# Tuning a minibinder against a GAF domain-containing protein

The target is a GAF domain-containing protein from Acidobacteriota.

Target sequence: MSSTAGLVTELERIATALNADDGNASQFSLTSVAEKIAKTLSVGKDEVAIMGVSTRWRHLHFLVPEALKNVGFIPLSSNSALAARTARDSRPEIDNNFTVARHAAVFEGVKINSEAPESIQKMLSAPILSEGKVIGVIQISRKGPSVASVGPDFTADDLGKILALCKPLGKLLRRITGE

Starting binder sequence: GSELLEDMFEFVDKNSGKISDEEANFLLVKIHKLDEMGLDDEKVDKKMKEYFEENPEYDELKELFYSWLREKRQ

A model of the two together, with the target as the first chain:
């Protein structure tokens, strides 16, 4: 059983082990972390995305899902990608009526939609900070054929859970990406 | 490193308002692949032109990049 507080504690332990360069920490998997986040938020495994920021190259790149790791890049200057706005503004957002027309199509809805019946209908997007700097973005979604057919709206409570998780996530991402 | 690859990264960063997210992603994917190969500028240029040739839907993007590069070098 995973609670938000329990998961925060677990992520802090993993971050501590990575800083100590512990051999057990080499077994760490960000995908496994994302699966635990999905359980905590009652979403599917494919409804959690974690992106890192490249400060040097000024773009986002996917860390989760693994399938997008080397093919999913979003410039920080993008005017249409919600993830880019989240990173630039350092401001979490909930959008319970997410539409392709208002957001980037390639990675936040349309690319997945062309191969599967499910598109993103609701989205929670939050910056991941380390030492006051945005080094990543986490997005939680509800996918399905329509807003009416997916799970309930994301709430401020859901956002609070994600923000609490973002603190240890920032430590993990800093170690993983070198930012 | 390749000075041309750095120019390509800069192009995407500075011109994201003039290109689609799909076009930006196409470039960034190819730039990262070429960066991993550790090629000199001549080989980077040759490979990038081959990528554009293989993907003619990006001919306008190609022209925009090389026009931008020419103006930068003035």
């Amino acid at each position: 059983m995973s609670s938000t507080a329990g998961l925060v504690t677990e992520l802090e332990r993993i971050a501590t082990a990575l800083n100590a360069d512990d051999g057990n920490a080499s077994q760490f998997s960000l995908t496994s972390v994302a699966e635990k986040i999905a359980k905590t938020l009652s979403v599917g495994k494919d409804e959690v995305a974690i992106m890192g920021v490249s400060t040097r190259w000024r773009h986002l790149h996917f860390l989760v899902p693994e399938a997008l790791k080397n093919v999913g890049f979003i410039p920080l200057s993008s005017n249409s990608a919600l993830a880019a706005r989240t990173a630039r503004d350092s401001r979490p957002e909930i959008d319970n009526n997410f539409t392709v027309a208002r957001h980037a199509a390639v990675f936040e809805g349309v690319k997945i939609n062309s191969e599967a019946p499910e598109s993103i209908q609701k989205m929670l997007s939050a910056p991941i900070l380390s030492e006051g700097k945005v080094i990543g973005v986490i997005q939680i979604s509800r996918k399905g054929p329509s807003v009416a057919s997916v799970g309930p709206d994301f709430t401020a409570d859901d956002l609070g859970k994600i923000l609490a998780l973002c603190k240890p996530l920032g430590k993990l991402l800093r170690r993983i990406t070198g930012e | 490193g390749s000075e041309l690859l750095e120019d390509m990264f800069e192009f995407v960063d500075k011109n994201s308002g003039k290109i689609s997210d799909e076009e930006a992603n196409f470039l960034l994917v190819k730039i990262h692949k070429l960066d991993e190969m550790g090629l000199d500028d001549e080989k980077v240029d040759k490979k990038m032109k081959e990528y554009f040739e293989e993907n003619p839907e990006y001919d306008e993007l190609k022209e925009l990049f090389y026009s931008w590069l020419r103006e930068k070098r003035q």

All structures and outcomes here are computed, not measured, and real binding may differ.

## The surface around target W57, F73 and P75

The L28M variant shows much lower predicted binding than the starting binder, our first incumbent. On binder helix 2, L28 rests against target H59 and F73. Methionine keeps both and reaches target I74 and P75, while binder D35 gains contacts with target R56 and W57. These additions do not explain the loss, though a more flexible side chain may cost more to hold still.

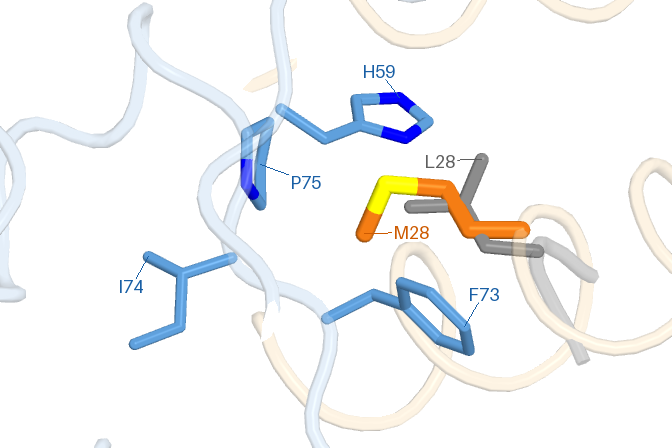
L28M, with the old side chain gray, the new one orange, and target H59, F73, I74 and P75 blue. Dashes in these pictures mark polar contacts in a single prediction; the text follows the consensus of the predictions, so the two can differ.

E6Q/F9L/V12W, applied to helix 1, yields a far looser binder in the model. Q6 gives up the salt bridge to target R56 and the packing against W57, while L9 and W12 still meet target W57 and P75, respectively. Binder D13 and S16 lose part of their hold on target S77, perhaps because the bulky tryptophan displaces them.

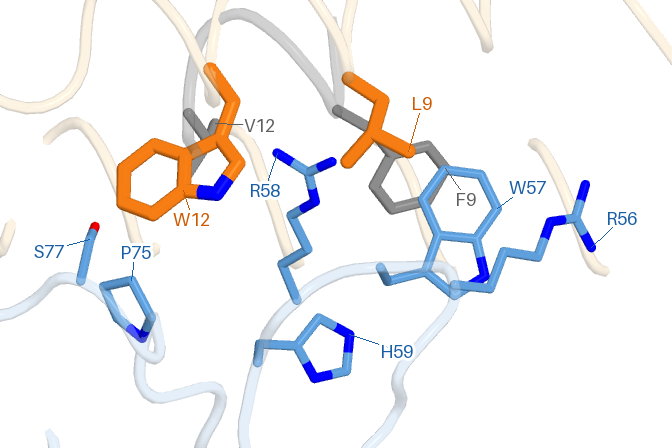
V12W and F9L near target W57, R58, H59 and P75.

## The target loop from S77 to S80 and its surroundings

With D21Y/N25Y/F9L applied, binding is expected to fall sharply. In the incumbent, D21 hydrogen-bonds to target S78 and S80, and N25 to the backbone of target V71 and F73. Tyrosines may be too large for these polar sites, but the variant cannot be placed reliably, so its contacts are unknown.

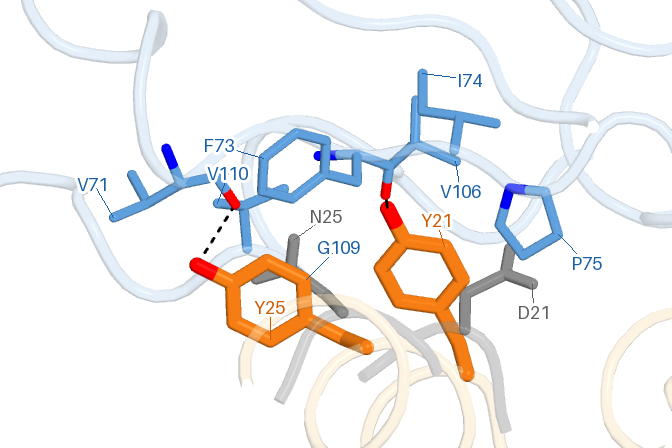
D21Y and N25Y near target V71, F73, P75 and V106.

The F9H/D13L/L28K variant shows greatly reduced modelled binding, and its position on the target is uncertain. It removes the acid that pairs with target R58 and puts a charge where leucine lay against target H59 and F73. Either could be costly, as could the more polar histidine facing target W57.

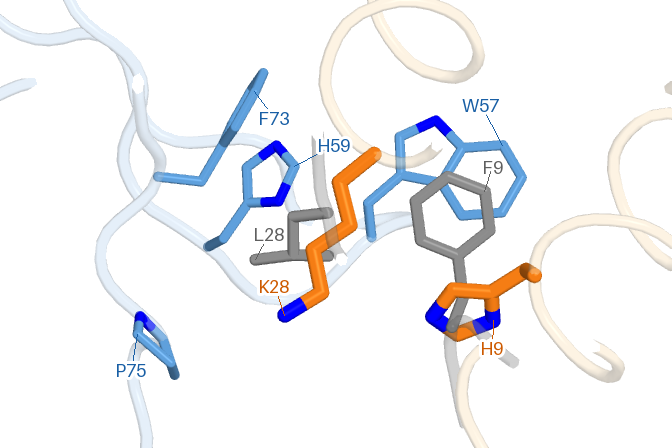
L28K and F9H near target W57, H59, F73 and P75.

V12I/S16R/D21A is predicted to yield a much looser binder. It enlarges the residue touching target P75 and replaces the small polar groups bonded to target S77, S78 and S80. Losing those bonds is a plausible cause, although no dependable complex emerges to confirm it.

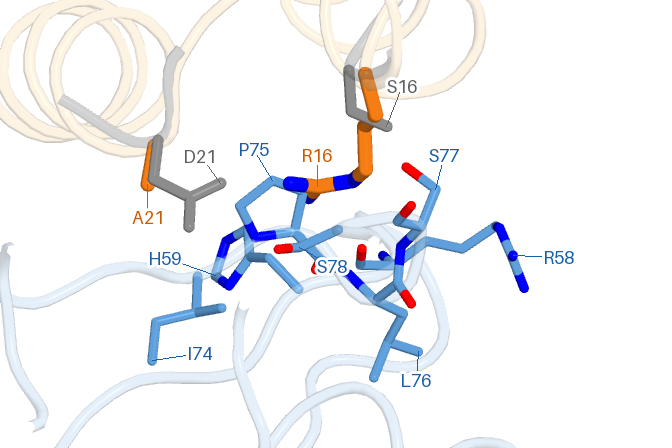
S16R and D21A, laid onto the earlier design's pose, near target P75, S77 and S78.

## The edges of the interface

With G1M applied, predicted binding is enhanced, and this design becomes the incumbent. The binder's terminal glycine has no lasting contact, whereas methionine grazes target W57. A little extra nonpolar cover for that ring may help. The explanation is incomplete, since binder V12 also leaves target P75 and some hydrogen bonding to target S77 disappears.

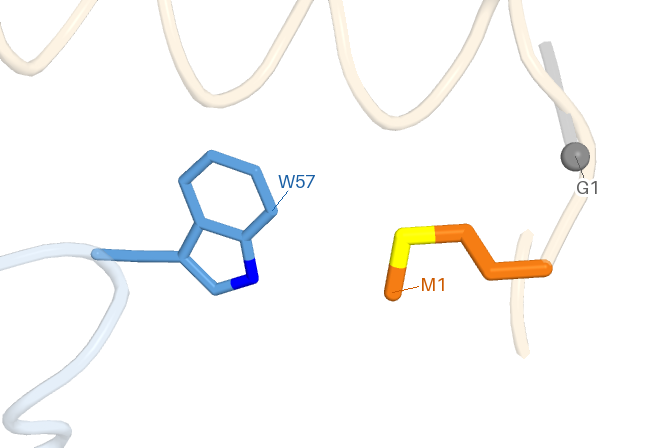
G1M beside target W57.

The K18Y variant, built on the incumbent with M1, shows much weaker computed binding. Neither lysine nor tyrosine at this helix 1 position holds a contact with the target. The binder nevertheless shifts, losing F9's contact with target H59 while gaining others, which suggests an indirect effect.

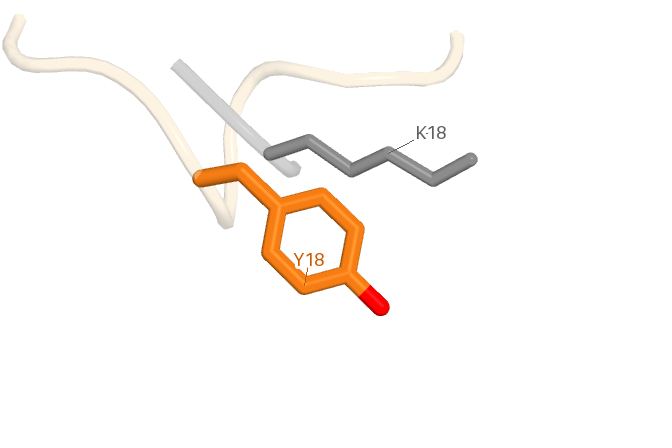
K18Y, with no target residue close enough to draw.

## The polar contacts near the start of helix 2

N25M yields a far looser binder in the prediction. The amide of binder N25 hydrogen-bonds to the backbone of target V71 and F73. Methionine only brushes those residues and target V106, G109 and V110. Exposed backbone groups favor polar partners, so light nonpolar contact is probably a poor exchange.

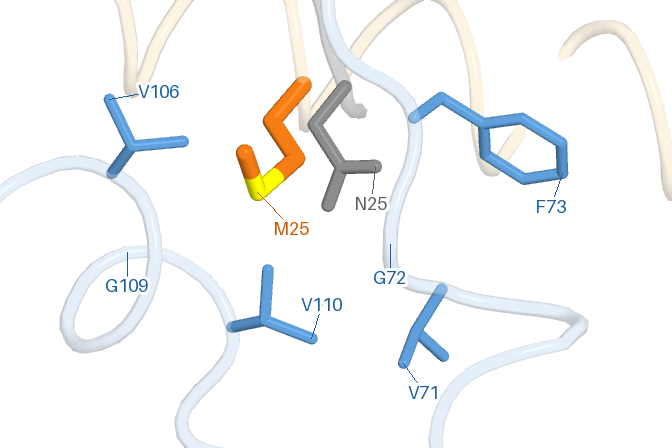
N25M near target V71, F73, V106, G109 and V110.

With D21E applied, binding is expected to be reduced, though less severely. Binder E21 still hydrogen-bonds to target S78 and S80. As charge and partners are unchanged, the extra methylene may make the same bonds more strained or harder to hold in place.

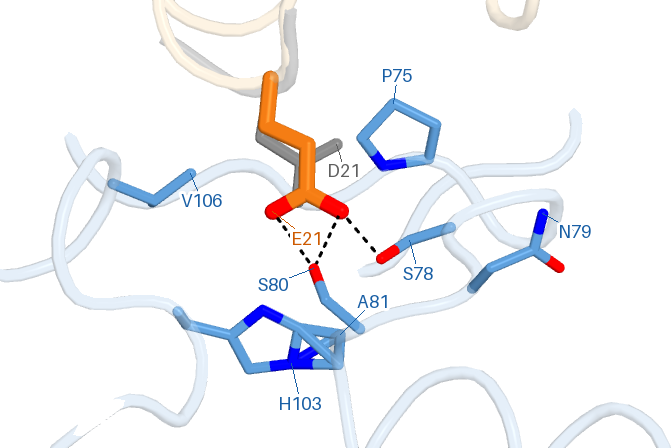
D21E near target S78, N79, S80 and A81.

The F9A/D13H/N25M variant shows a large drop in predicted binding. A9 keeps target W57 but loses H59, H13 touches target R58 without a salt bridge, and M25 trades backbone hydrogen bonds for packing against target V106 and F107. The binder shifts, breaking the bonds from its D21 to target S78 and from its H32 to target H59. The new packing apparently cannot repay these losses.

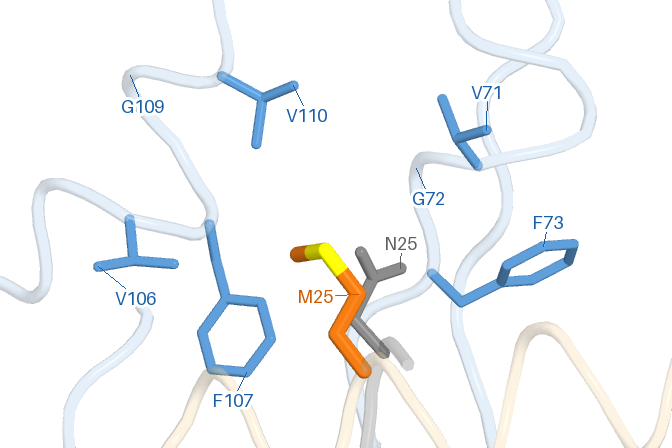
N25M near target V71, F73, V106 and F107.

S20T yields a binder computed to be about equivalent to the incumbent, and the change is not kept. Neither residue at this binder loop position engages the target steadily, so the added methyl group probably has little to disturb.

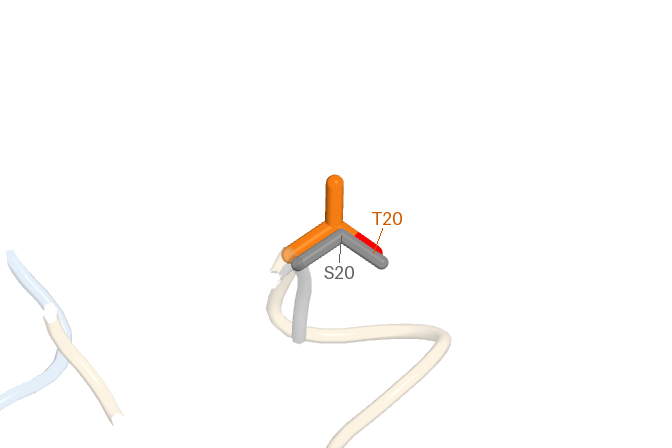
S20T, with no target residue near enough to show.

With E6K/D21I/N25V applied, modelled binding is strongly reduced, and no reliable arrangement of the complex is found. Isoleucine and valine cannot supply the side-chain hydrogen bonds of binder D21 and N25, and both suit helices only moderately. K6 also reverses the charge facing target R56, but its share of the loss cannot be separated.

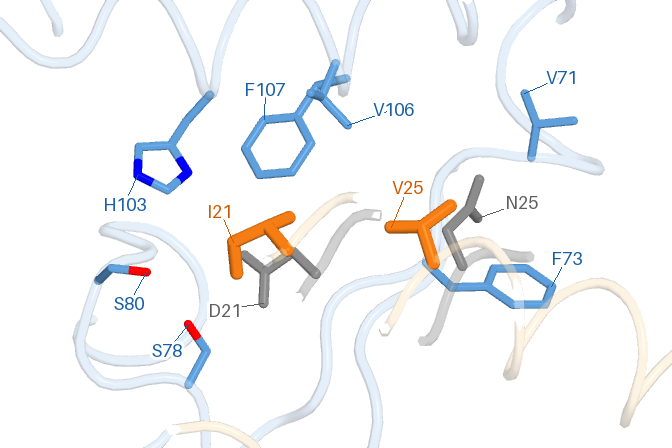
D21I and N25V near target V71, F73, S78 and S80.

## The target arginines R56 and R58

The D13F variant shows far weaker predicted binding. Phenylalanine on helix 1 still lies against target R58 but cannot form aspartate's salt bridge, and binder H32 loses its hydrogen bond to target H59. This suggests that R58 is better served by an opposite charge than by packing alone.

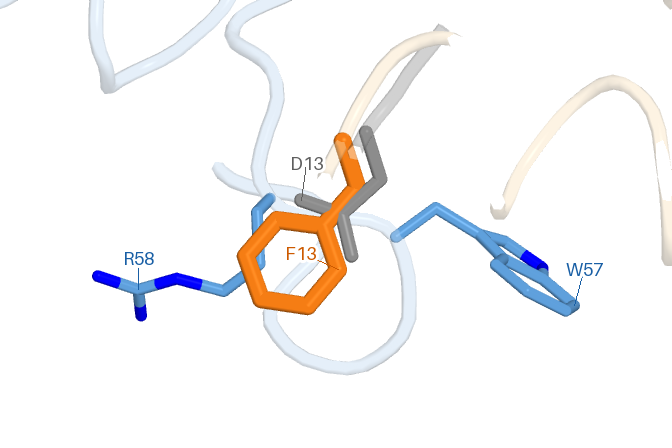
D13F beside target W57 and R58.

E6L is expected to yield a much looser binder. Leucine preserves the contact with target W57 and loses the salt bridge to target R56. Gains elsewhere, including binder V12 against target P75, do not appear to compensate.

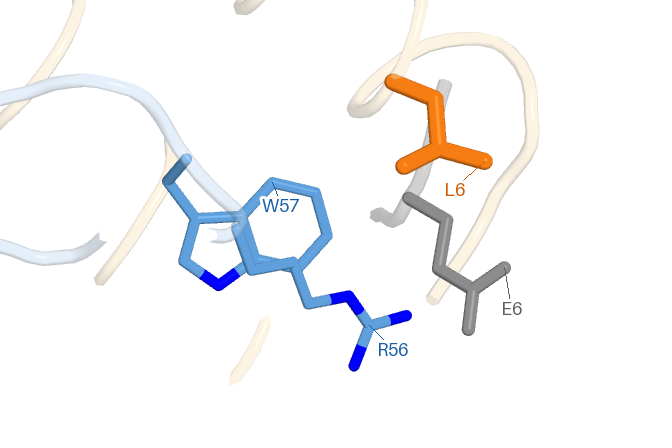
E6L beside target R56 and W57.

With E6R applied, predicted binding is roughly maintained, and the incumbent stays. Arginine loses both the salt bridge and the packing against target W57, and brings a like charge near target R56. The missing bridge alone therefore cannot explain the leucine result. Binder position 6 may simply prefer a well-hydrated side chain to a greasy one.

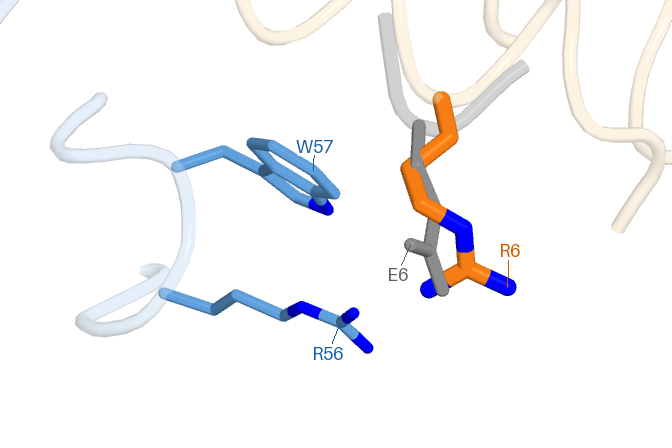
E6R beside target R56 and W57.

## Where both helices meet the target

The F9V/S16T/L28F variant shows improved predicted binding and becomes the incumbent. The smaller V9 meets target W57 and R58 in place of W57 and H59. F28 keeps target H59 and F73 and extends to P75. T16 leaves target P75, keeps its hydrogen bond to S77, adds one to that residue's backbone, and nestles against S77 and S78.

The binder resettles, with M1 against target R56 and W57 and V12 against target P75, while its E6 disengages. Shrinking position 9 may make room for the ring at 28, but no design isolates any of these changes.

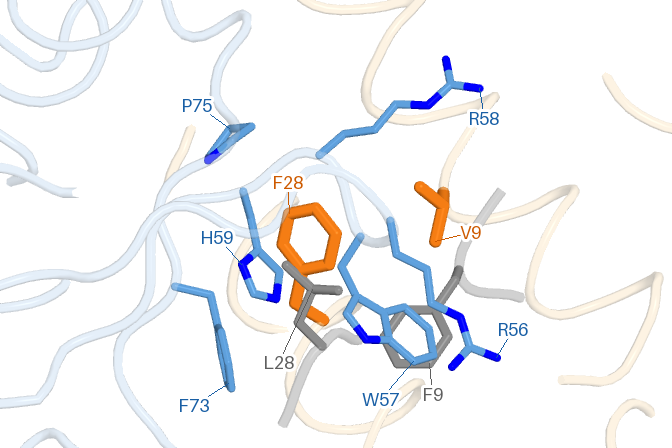
L28F and F9V near target W57, R58, H59, F73 and P75.

V9W/E22M/N25S, applied to this new incumbent, yields a far looser binder in the model. W9 keeps valine's partners and adds a hydrogen bond to the backbone of target W57. M22 reaches target V106 from a previously unengaged helix 2 position, and S25 still bonds to the backbone of target V71 and F73. However, binder M1, V12 and D13 lose their packing against target R56, P75 and R58, respectively. Tryptophan may crowd its neighbors, or serine may bond less well than asparagine.

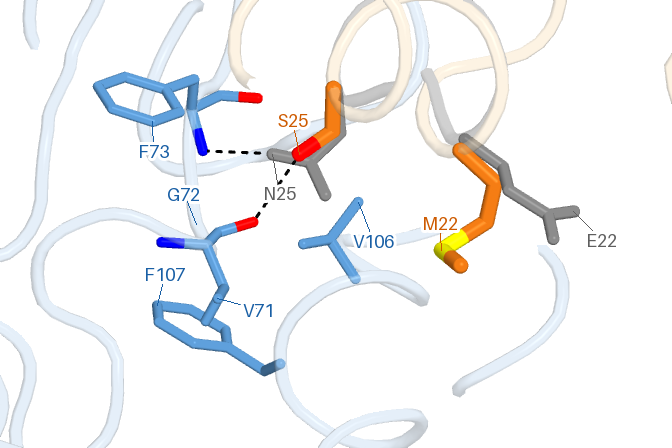
N25S and E22M near target V71, F73, V106 and F107.

## The interface as a whole

The best design carries G1M/F9V/S16T/L28F. It is predicted to bind far better than the starting binder, with a confidently modelled interface.

Final binder sequence: MSELLEDMVEFVDKNTGKISDEEANFLFVKIHKLDEMGLDDEKVDKKMKEYFEENPEYDELKELFYSWLREKRQ

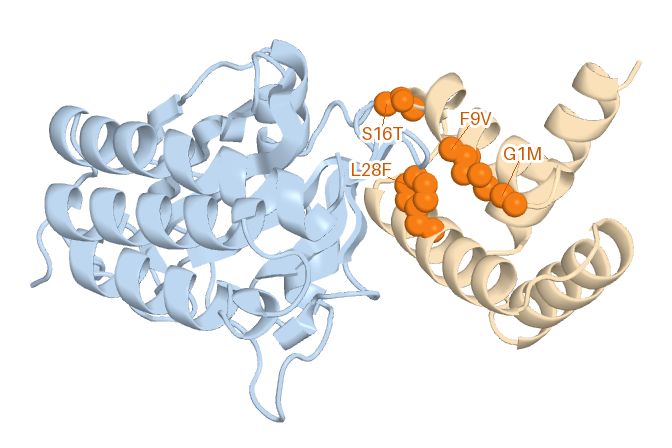
The final complex, with the target pale blue, the binder pale orange, and side chains that differ from the start as orange spheres.

The predictions favor a nonpolar center flanked by closely fitted polar contacts. Binder V12, A24, F28 and V29 cover target H59, V71, F73 and P75. Binder M1, V9, I31, H32 and D35 surround target W57, with H32 also hydrogen-bonding to target H59. Methionine at position 1 is favored on its own, whereas valine at 9, threonine at 16 and phenylalanine at 28 are supported only as a set.

Among the binder's polar positions, the predictions favor aspartate at 13 for target R58, a small hydroxyl side chain at 16 for target S77, aspartate over glutamate at 21 for target S78 and S80, and asparagine at 25 for the backbone of target V71 and F73.

They disfavor hydrophobic replacements at binder positions 6, 13 and 25, methionine at 28, and tyrosine at 18, even though that position has no steady contact. Added contacts alone are a poor guide, since several designs gain them while their predicted binding falls.